# A minibinder against bacterial ribosomal protein uL29

The starting design was a helical minibinder of 89 residues, which lay with its first two helices against a helical surface of uL29, a protein of the bacterial large ribosomal subunit.

Target sequence: MKWQDMKHLDDAGLKAKCIELRKELMGLRFQRVAGKVEKTHQFRVARRAIAQAKTLLNQRTKTV

Starting binder sequence: SLAELARDAKRTAMQSFDVITDPRVPRRGRRELARDVEDFLADLGPEAARRFRRIIAGITSPEEARRGRREFSRLVSGALARAVRAARQ

Modelled complex:
């Protein structure tokens, strides 16, 4: 669902989204390392979204 | 807002750095979190990720950890500022 919205972002917008997702992932991992693992679904969702965003960015840079 | 995102990302990165450099935290967890930080920086620019790795590799004492923390703080702030400027273009 949000994946389709990412398709319409320019490179700067996708990079901003990646920052947001990476920040969320760091936060989830930080909680897990501290012994408070709660949201494995959220971790998986964030990883998938990052992979999708990186794929779009990769496709755009490789078409140069 | 983008400024709030950058501020939150900086806070999270600094918290993560403190965990990564804390010898009381199990090594496996420190390595996993360091990878997440490296990936975050790589998205901002590959030079930032390389600098982070050098900072971590140079920490062998508490004094080096304090210096490394200051260096990391500047590194992250600069990379985020550049990313914010690029997103506003």
């Amino acid at each position: 669902m949000k994946w389709q919205d990412m398709k319409h972002l320019d490179d700067a917008g996708l990079k901003a989204k990646c920052i947001e997702l990476r920040k969320e992932l760091m936060g989830l991992r930080f909680q897990r390392v501290a012994g408070k693992v709660e949201k494995t679904h959220q971790f998986r969702v964030a990883r998938r979204a990052i992979a999708q965003a990186k794929t779009l960015l990769n496709q755009r840079t490789k078409t140069v | 807002s983008l400024a709030e995102l950058a501020r939150d990302a900086k806070r999270t990165a600094m918290q993560s750095f403190d965990v990564i450099t804390d010898p009381r935290v199990p090594r496996r967890g420190r390595r996993e979190l360091a990878r997440d930080v490296e990936d975050f920086l790589a998205d901002l620019g590959p030079e930032a990720a390389r600098r982070f790795r050098r900072i971590i590799a140079g920490i062998t004492s508490p004094e080096e950890a304090r210096r490394g923390r200051r260096e990391f703080s500047r590194l992250v702030s600069g990379a985020l500022a550049r990313a914010v400027r690029a997103a506003r273009q």

All the structures and binding effects here were computed rather than measured, so they may be mistaken.

Let's walk along the interface. On the binder's first helix, Leu5 rested against the target's Ile19 and Glu20, Ala9 against Lys23, Thr12 against Lys23 and Met26, and Val19 against Phe30 and Val33.

The second helix mixed acids with hydrophobic residues. Its Glu32 and Asp36 formed salt bridges with the target's Arg29, while Asp39 and Asp43 paired with Arg22. Among those acids, the binder's Leu33 touched Arg29, Val37 met Met26, Phe40 lay against Arg22 and Met26, and Leu44 reached Ile19.

Each design that followed made one change to the baseline, meaning the best design up to that point.

## 1. Serine in place of Asp8

With serine in place of Asp8, on the binder's first helix, computed binding stayed about level. The aspartate had only grazed the target's Lys23, whereas the serine formed a hydrogen bond to it. Elsewhere, the binder's Leu2, Ala13 and Asp36 picked up contacts with the target's Ala16, Met26 and Phe43, respectively, while Leu44 let go of Ile19. The rearrangement brought no net benefit, and the starting design remained the baseline.

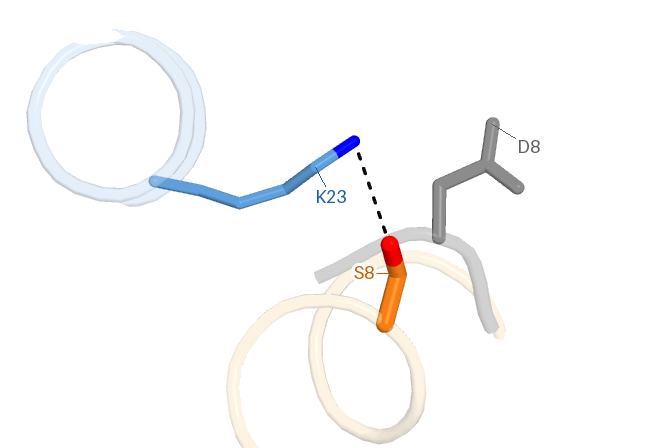
Serine (orange) in place of Asp8 (gray), with the target's Lys23 in blue. Dashes in these pictures mark polar contacts in a single prediction; the description keeps to bonds found in a majority of the models.

## 2. Glutamate in place of Asp36

Glutamate in place of Asp36, on the second helix, was expected to enhance affinity. The aspartate had engaged the target's Arg29. Glutamate kept that salt bridge, added one to Arg47 and leaned against Phe43, although the binder's Asp39 lost its bridge to Arg22. Notice that the charge was the same, so the likely advantage was reach, supplied by one extra methylene group. This design became the baseline.

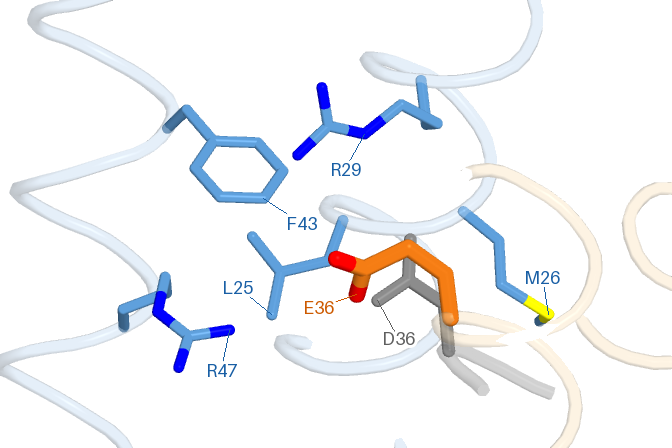
Glutamate in place of Asp36, among the target's Leu25, Met26, Arg29, Phe43 and Arg47.

## 3. Leucine in place of Ala9

The design with leucine in place of Ala9 came out far behind in the prediction. The alanine, on the first helix, had sat against the target's Lys23. With leucine, the binder could not be placed reliably, so there were no new contacts to inspect. One reasonable reading is that the helices approached too closely here to admit a large, branched side chain. Ala9 stayed.

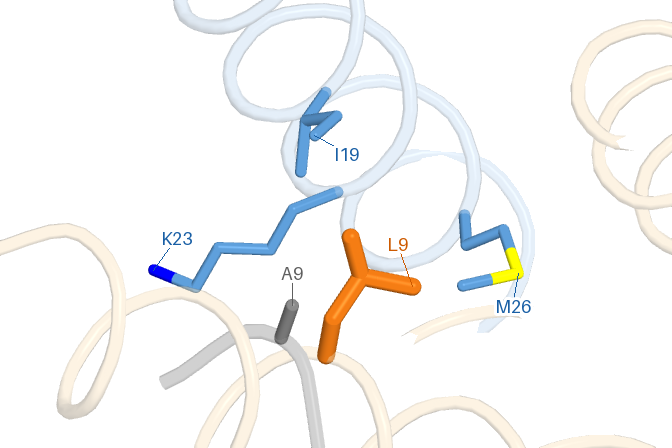
Leucine in place of Ala9, with the target's Ile19, Lys23 and Met26.

## 4. Tryptophan in place of Val37

Computed binding went down sharply with tryptophan in place of Val37. In the baseline, this second-helix valine made only light contact with the target's Met26, and the variant gave no dependable model of the complex. A light contact need not mean spare room: the bulky indole may have crowded the interface or the binder's own helices. The change was dropped.

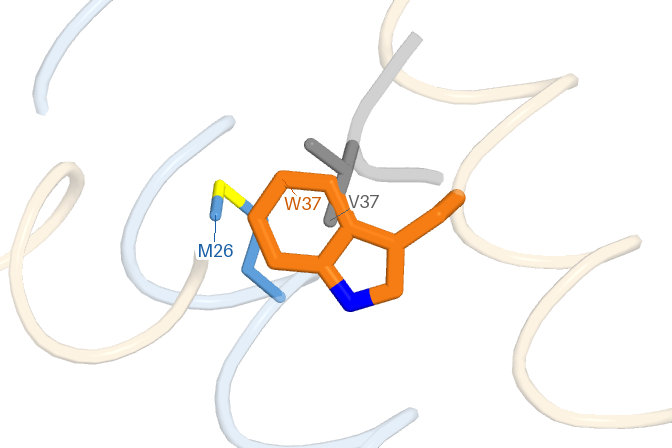
Tryptophan in place of Val37, near the target's Met26.

## 5. Tyrosine in place of Glu36

Tyrosine in place of Glu36 made a poorer predicted binder. The ring spread over the target's Leu25, Met26, Arg29 and Phe43, and the tyrosine hydrogen-bonded to Arg47, but the glutamate's salt bridges to Arg29 and Arg47 were gone. The binder's Glu32 also lost a bridge to Arg32, while Asp39 recovered its own to Arg22. Broader packing apparently could not make up for a missing negative charge among these arginines, and Glu36 was kept.

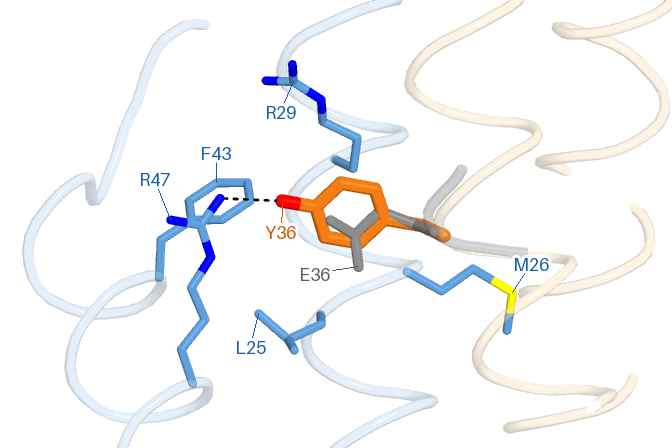
Tyrosine in place of Glu36, with the target's Leu25, Met26, Arg29, Phe43 and Arg47.

## 6. Glutamine in place of Asp8

Glutamine in place of Asp8 left predicted affinity essentially unchanged. Like serine, it turned a marginal contact with the target's Lys23 into a hydrogen bond, and the binder's Leu5 now touched that lysine too. A hydrogen bond near solvent often earns little, because water can already satisfy both partners, and that may have applied here. The baseline stood.

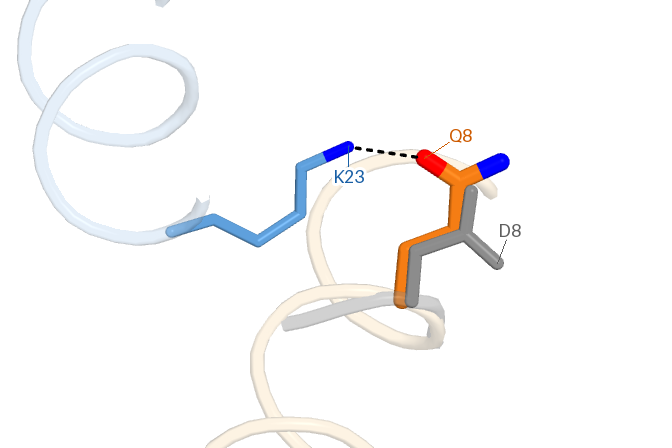
Glutamine in place of Asp8, beside the target's Lys23.

## 7. Lysine in place of Glu36

With lysine in place of Glu36, the design was predicted to bind far worse. The glutamate had paired with the target's Arg29 and Arg47, whereas the lysine variant found no convincing way to sit on the target. Repulsion is the natural inference, and it fits the whole series at this position: the long acid led, the short acid and neutral tyrosine trailed it, and the positive side chain trailed by a wide margin. Glutamate stayed.

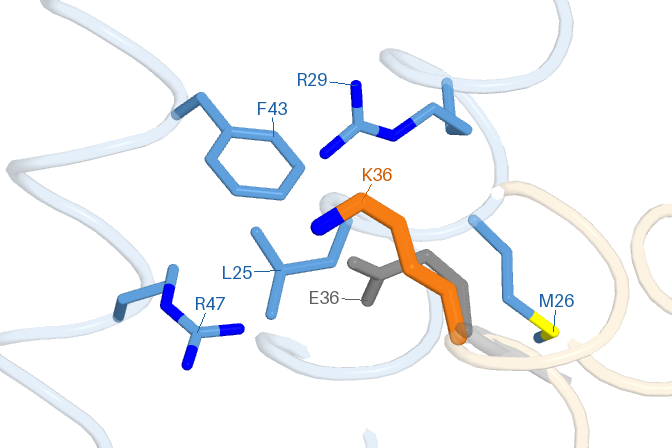
Lysine in place of Glu36, laid onto the earlier design's pose, with the target's Leu25, Met26, Arg29, Phe43 and Arg47.

## 8. Glutamine in place of Glu32

Glutamine in place of Glu32, one turn earlier on the second helix, was expected to reduce affinity. The glutamate had formed salt bridges with the target's Arg29 and Arg32. Glutamine touched Arg29 and hydrogen-bonded to it, but no longer engaged Arg32. This was a useful comparison, because the two side chains have nearly the same shape, which points to the lost charge as the cause. Glu32 was retained.

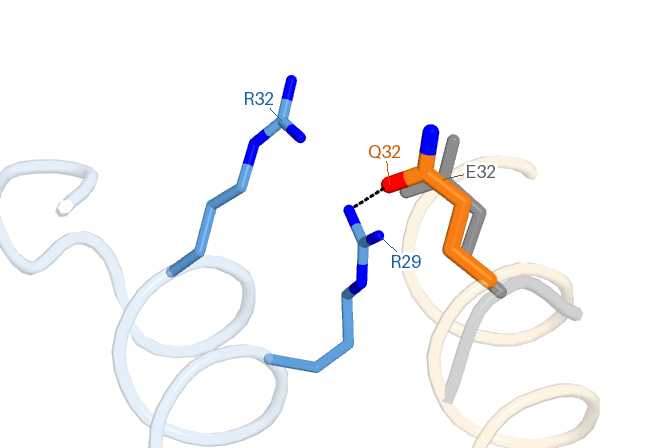
Glutamine in place of Glu32, with the target's Arg29 and Arg32.

## 9. Phenylalanine in place of Val37

Phenylalanine in place of Val37 gave a much poorer predicted binder. Where valine had brushed the target's Met26, the variant yielded no trustworthy bound arrangement. Phenylalanine is smaller than tryptophan and wholly nonpolar, yet both failed, suggesting that this site lacked the space for an aromatic ring. The baseline kept its valine.

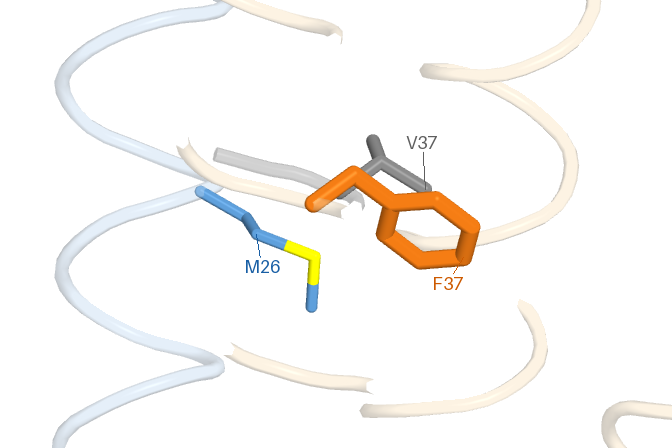
Phenylalanine in place of Val37, near the target's Met26.

## 10. Alanine in place of Asp39

Alanine in place of Asp39 came out neither ahead nor behind in the prediction. In this baseline, the second-helix aspartate scarcely reached the target's Arg22, and the same was true of alanine. The binder's Glu36 gained a contact with Leu25. Unlike the acid at position 32, this one seemed dispensable, but removing it offered no advantage and the baseline held.

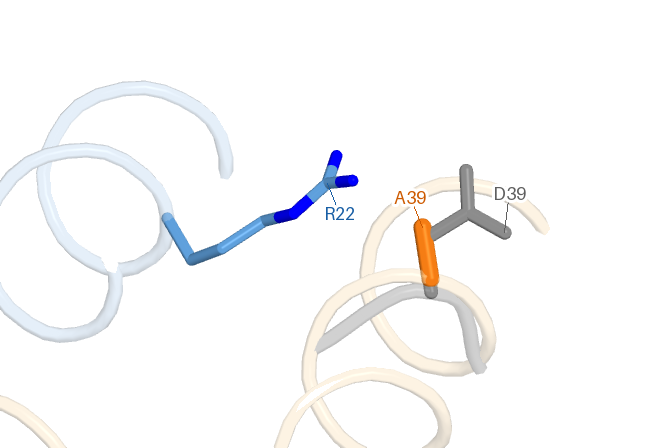
Alanine in place of Asp39, near the target's Arg22.

## 11. Glutamate in place of Asp39

With glutamate in place of Asp39, computed binding hardly moved. The longer acid went from a glancing contact with the target's Arg22 to salt bridges with Arg22 and Arg47, and the binder's Glu36 again touched Leu25. Those contacts looked favorable and did not explain the flat result. So a new salt bridge in a model was no guarantee of progress, and Asp39 remained.

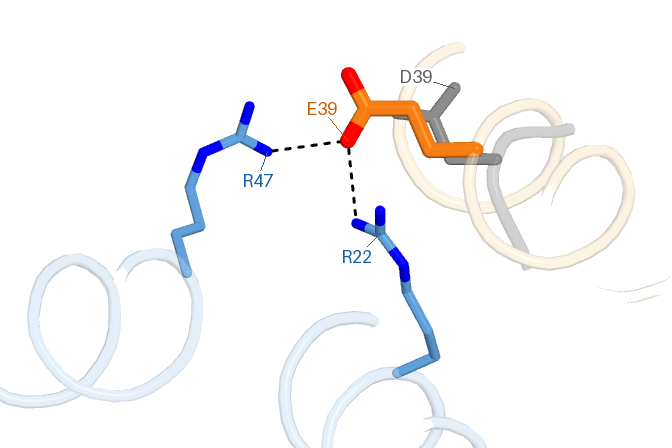
Glutamate in place of Asp39, with the target's Arg22 and Arg47.

## 12. Leucine in place of Ala87

The design with leucine in place of Ala87, on the binder's fourth helix, was predicted to bind better. Alanine had only just reached the target's Ala12, but leucine settled against Ala12, Lys15 and Ala16. Alanine methyl groups and the hydrocarbon stem of a lysine can form a shallow nonpolar patch, and covering it probably extended the interface. Leu87 joined Glu36 in the new baseline.

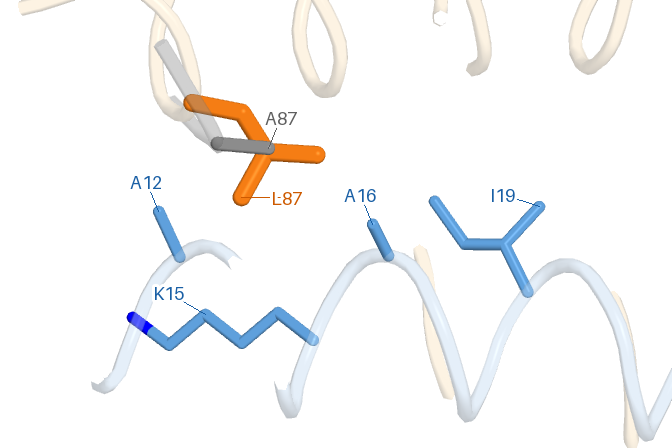
Leucine in place of Ala87, with the target's Ala12, Lys15, Ala16 and Ile19.

## 13. Aspartate in place of Phe40

Aspartate in place of Phe40 was expected to reduce affinity severely. The ring, on the second helix, had lain against the target's Arg22 and Met26, and without it the binder's position became uncertain. An acid might seem a good neighbor for arginine, but this change probably removed important nonpolar packing and put a charge where water had poor access. Phe40 stayed.

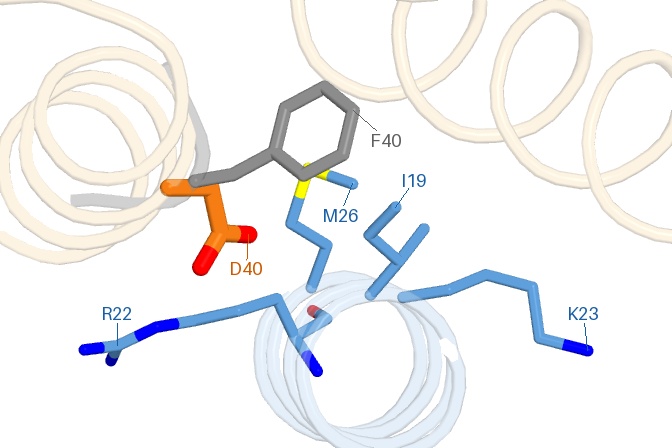
Aspartate in place of Phe40, laid onto the earlier design's pose, with the target's Ile19, Arg22, Lys23 and Met26.

## 14. Arginine in place of Leu2

Arginine in place of Leu2, at the start of the first helix, gave a comparable predicted binder. Leucine had skimmed the target's Ala16, and arginine merely skimmed Ala12 and Gly13 instead. Neither was closely engaged, which may be why so large a change in chemistry mattered so little. It was not carried forward.

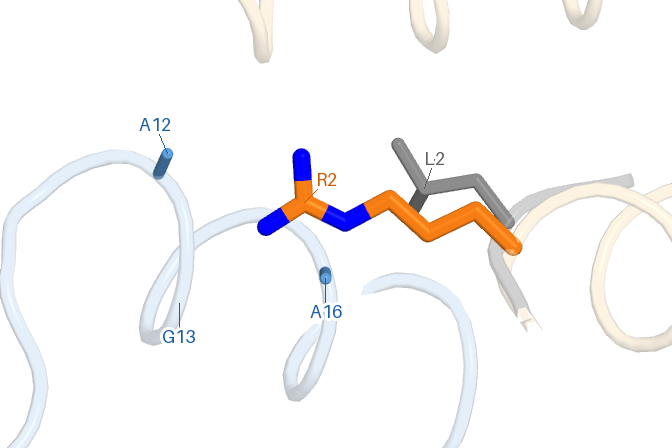
Arginine in place of Leu2, near the target's Ala12, Gly13 and Ala16.

## 15. Alanine in place of Val19

Computed binding went up with alanine in place of Val19, on the first helix. Valine had contacted the target's Phe30 and Val33, and alanine kept only Phe30. But look at the neighbors: Val25, in a binder loop, now met Val33, while Glu36 gained contact with the target's Leu25 and recovered a salt bridge to Arg29 that the baseline's model had lacked. The smaller side chain may have let the surrounding surfaces fit together better. Ala19 entered the baseline.

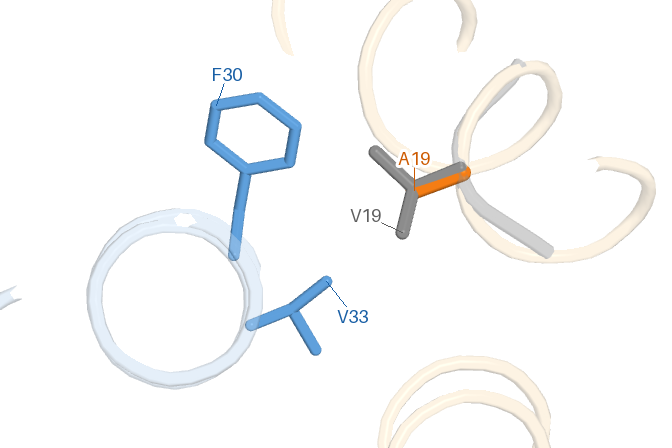
Alanine in place of Val19, with the target's Phe30 and Val33.

## 16. Isoleucine in place of Thr12

With isoleucine in place of Thr12, the design was predicted to bind about as well as before. Both side chains reached from the first helix to the target's Lys23 and Met26. That lysine also gained a contact with the binder's Leu5 and a salt bridge with Asp8, to no evident benefit. Threonine and isoleucine both branch close to the backbone, so shape perhaps mattered more than the hydroxyl. Thr12 was kept.

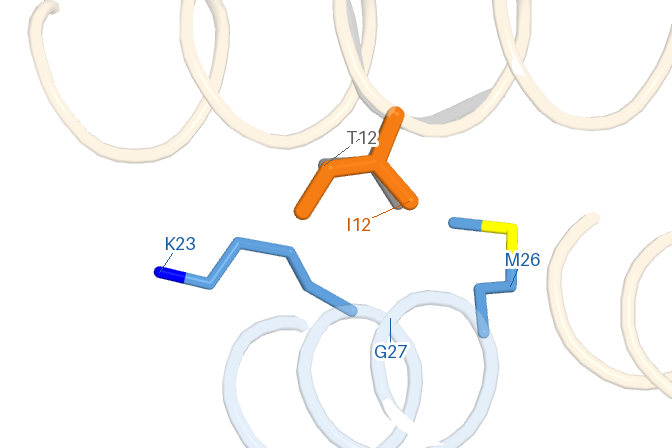
Isoleucine in place of Thr12, with the target's Lys23, Met26 and Gly27.

## 17. Lysine in place of Leu5

Lysine in place of Leu5 came out behind in the prediction. This first-helix leucine had covered the target's Ile19 and Glu20. Lysine touched only Glu20, and formed no salt bridge despite the opposite charge. The likely cost was the lost hydrophobic contact with Ile19, and the change was set aside.

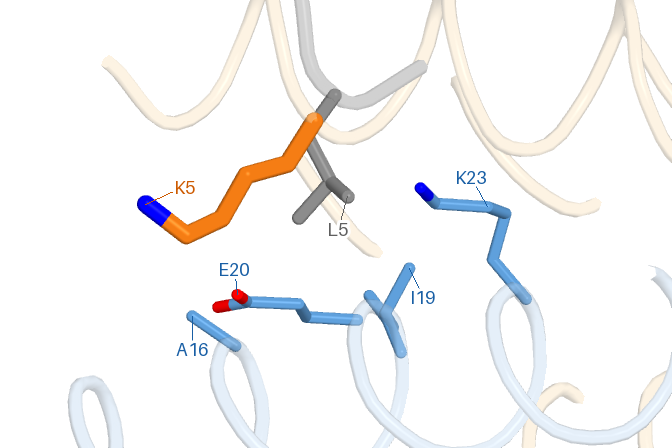
Lysine in place of Leu5, with the target's Ala16, Ile19, Glu20 and Lys23.

## The best design and what the predictions favored

The best overall was design 15, which combined glutamate in place of Asp36, leucine in place of Ala87 and alanine in place of Val19. It was predicted to bind far better than the start, and its interface was modelled with confidence.

Final binder sequence: SLAELARDAKRTAMQSFDAITDPRVPRRGRRELAREVEDFLADLGPEAARRFRRIIAGITSPEEARRGRREFSRLVSGALARAVRALRQ

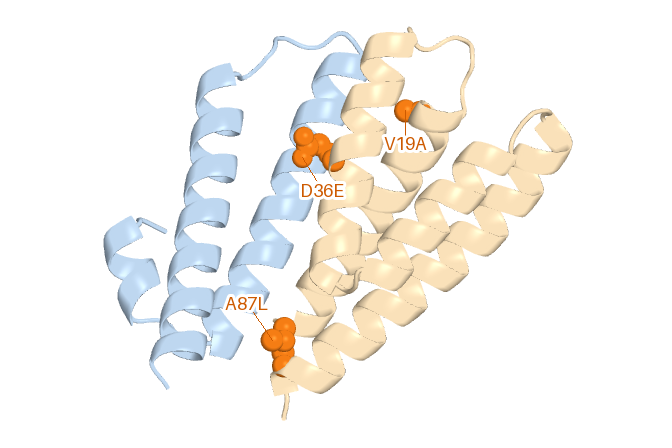
The whole final complex, with the target in pale blue, the binder in pale orange and the side chains that differ from the start as orange spheres.

So what did this target want? First, the predictions favored glutamates at binder positions 32 and 36, facing the arginine-rich patch around the target's Arg29. In the final model both paired with Arg29, and Glu32 also with Arg32, although the earlier bridge from Glu36 to Arg47 was absent. The binder's Asp43 paired with Arg22 and Lys54, but was never varied.

Second, they favored hydrophobic side chains where there was nonpolar surface to cover: the binder's Phe40 against Arg22 and Met26, Leu5 against Ile19, and Leu87 against Ala12, Lys15 and Ala16. Third, they favored compact residues where the fit appeared tight, with alanine at binder positions 9 and 19 and valine at 37. Positions 2, 8, 12 and 39 were indifferent to the changes tried.

The things to avoid, by these predictions, were bulk at binder positions 9 and 37, a neutral residue at 32 or 36, a positive charge at 36 especially, and a charged side chain in place of Leu5 or Phe40.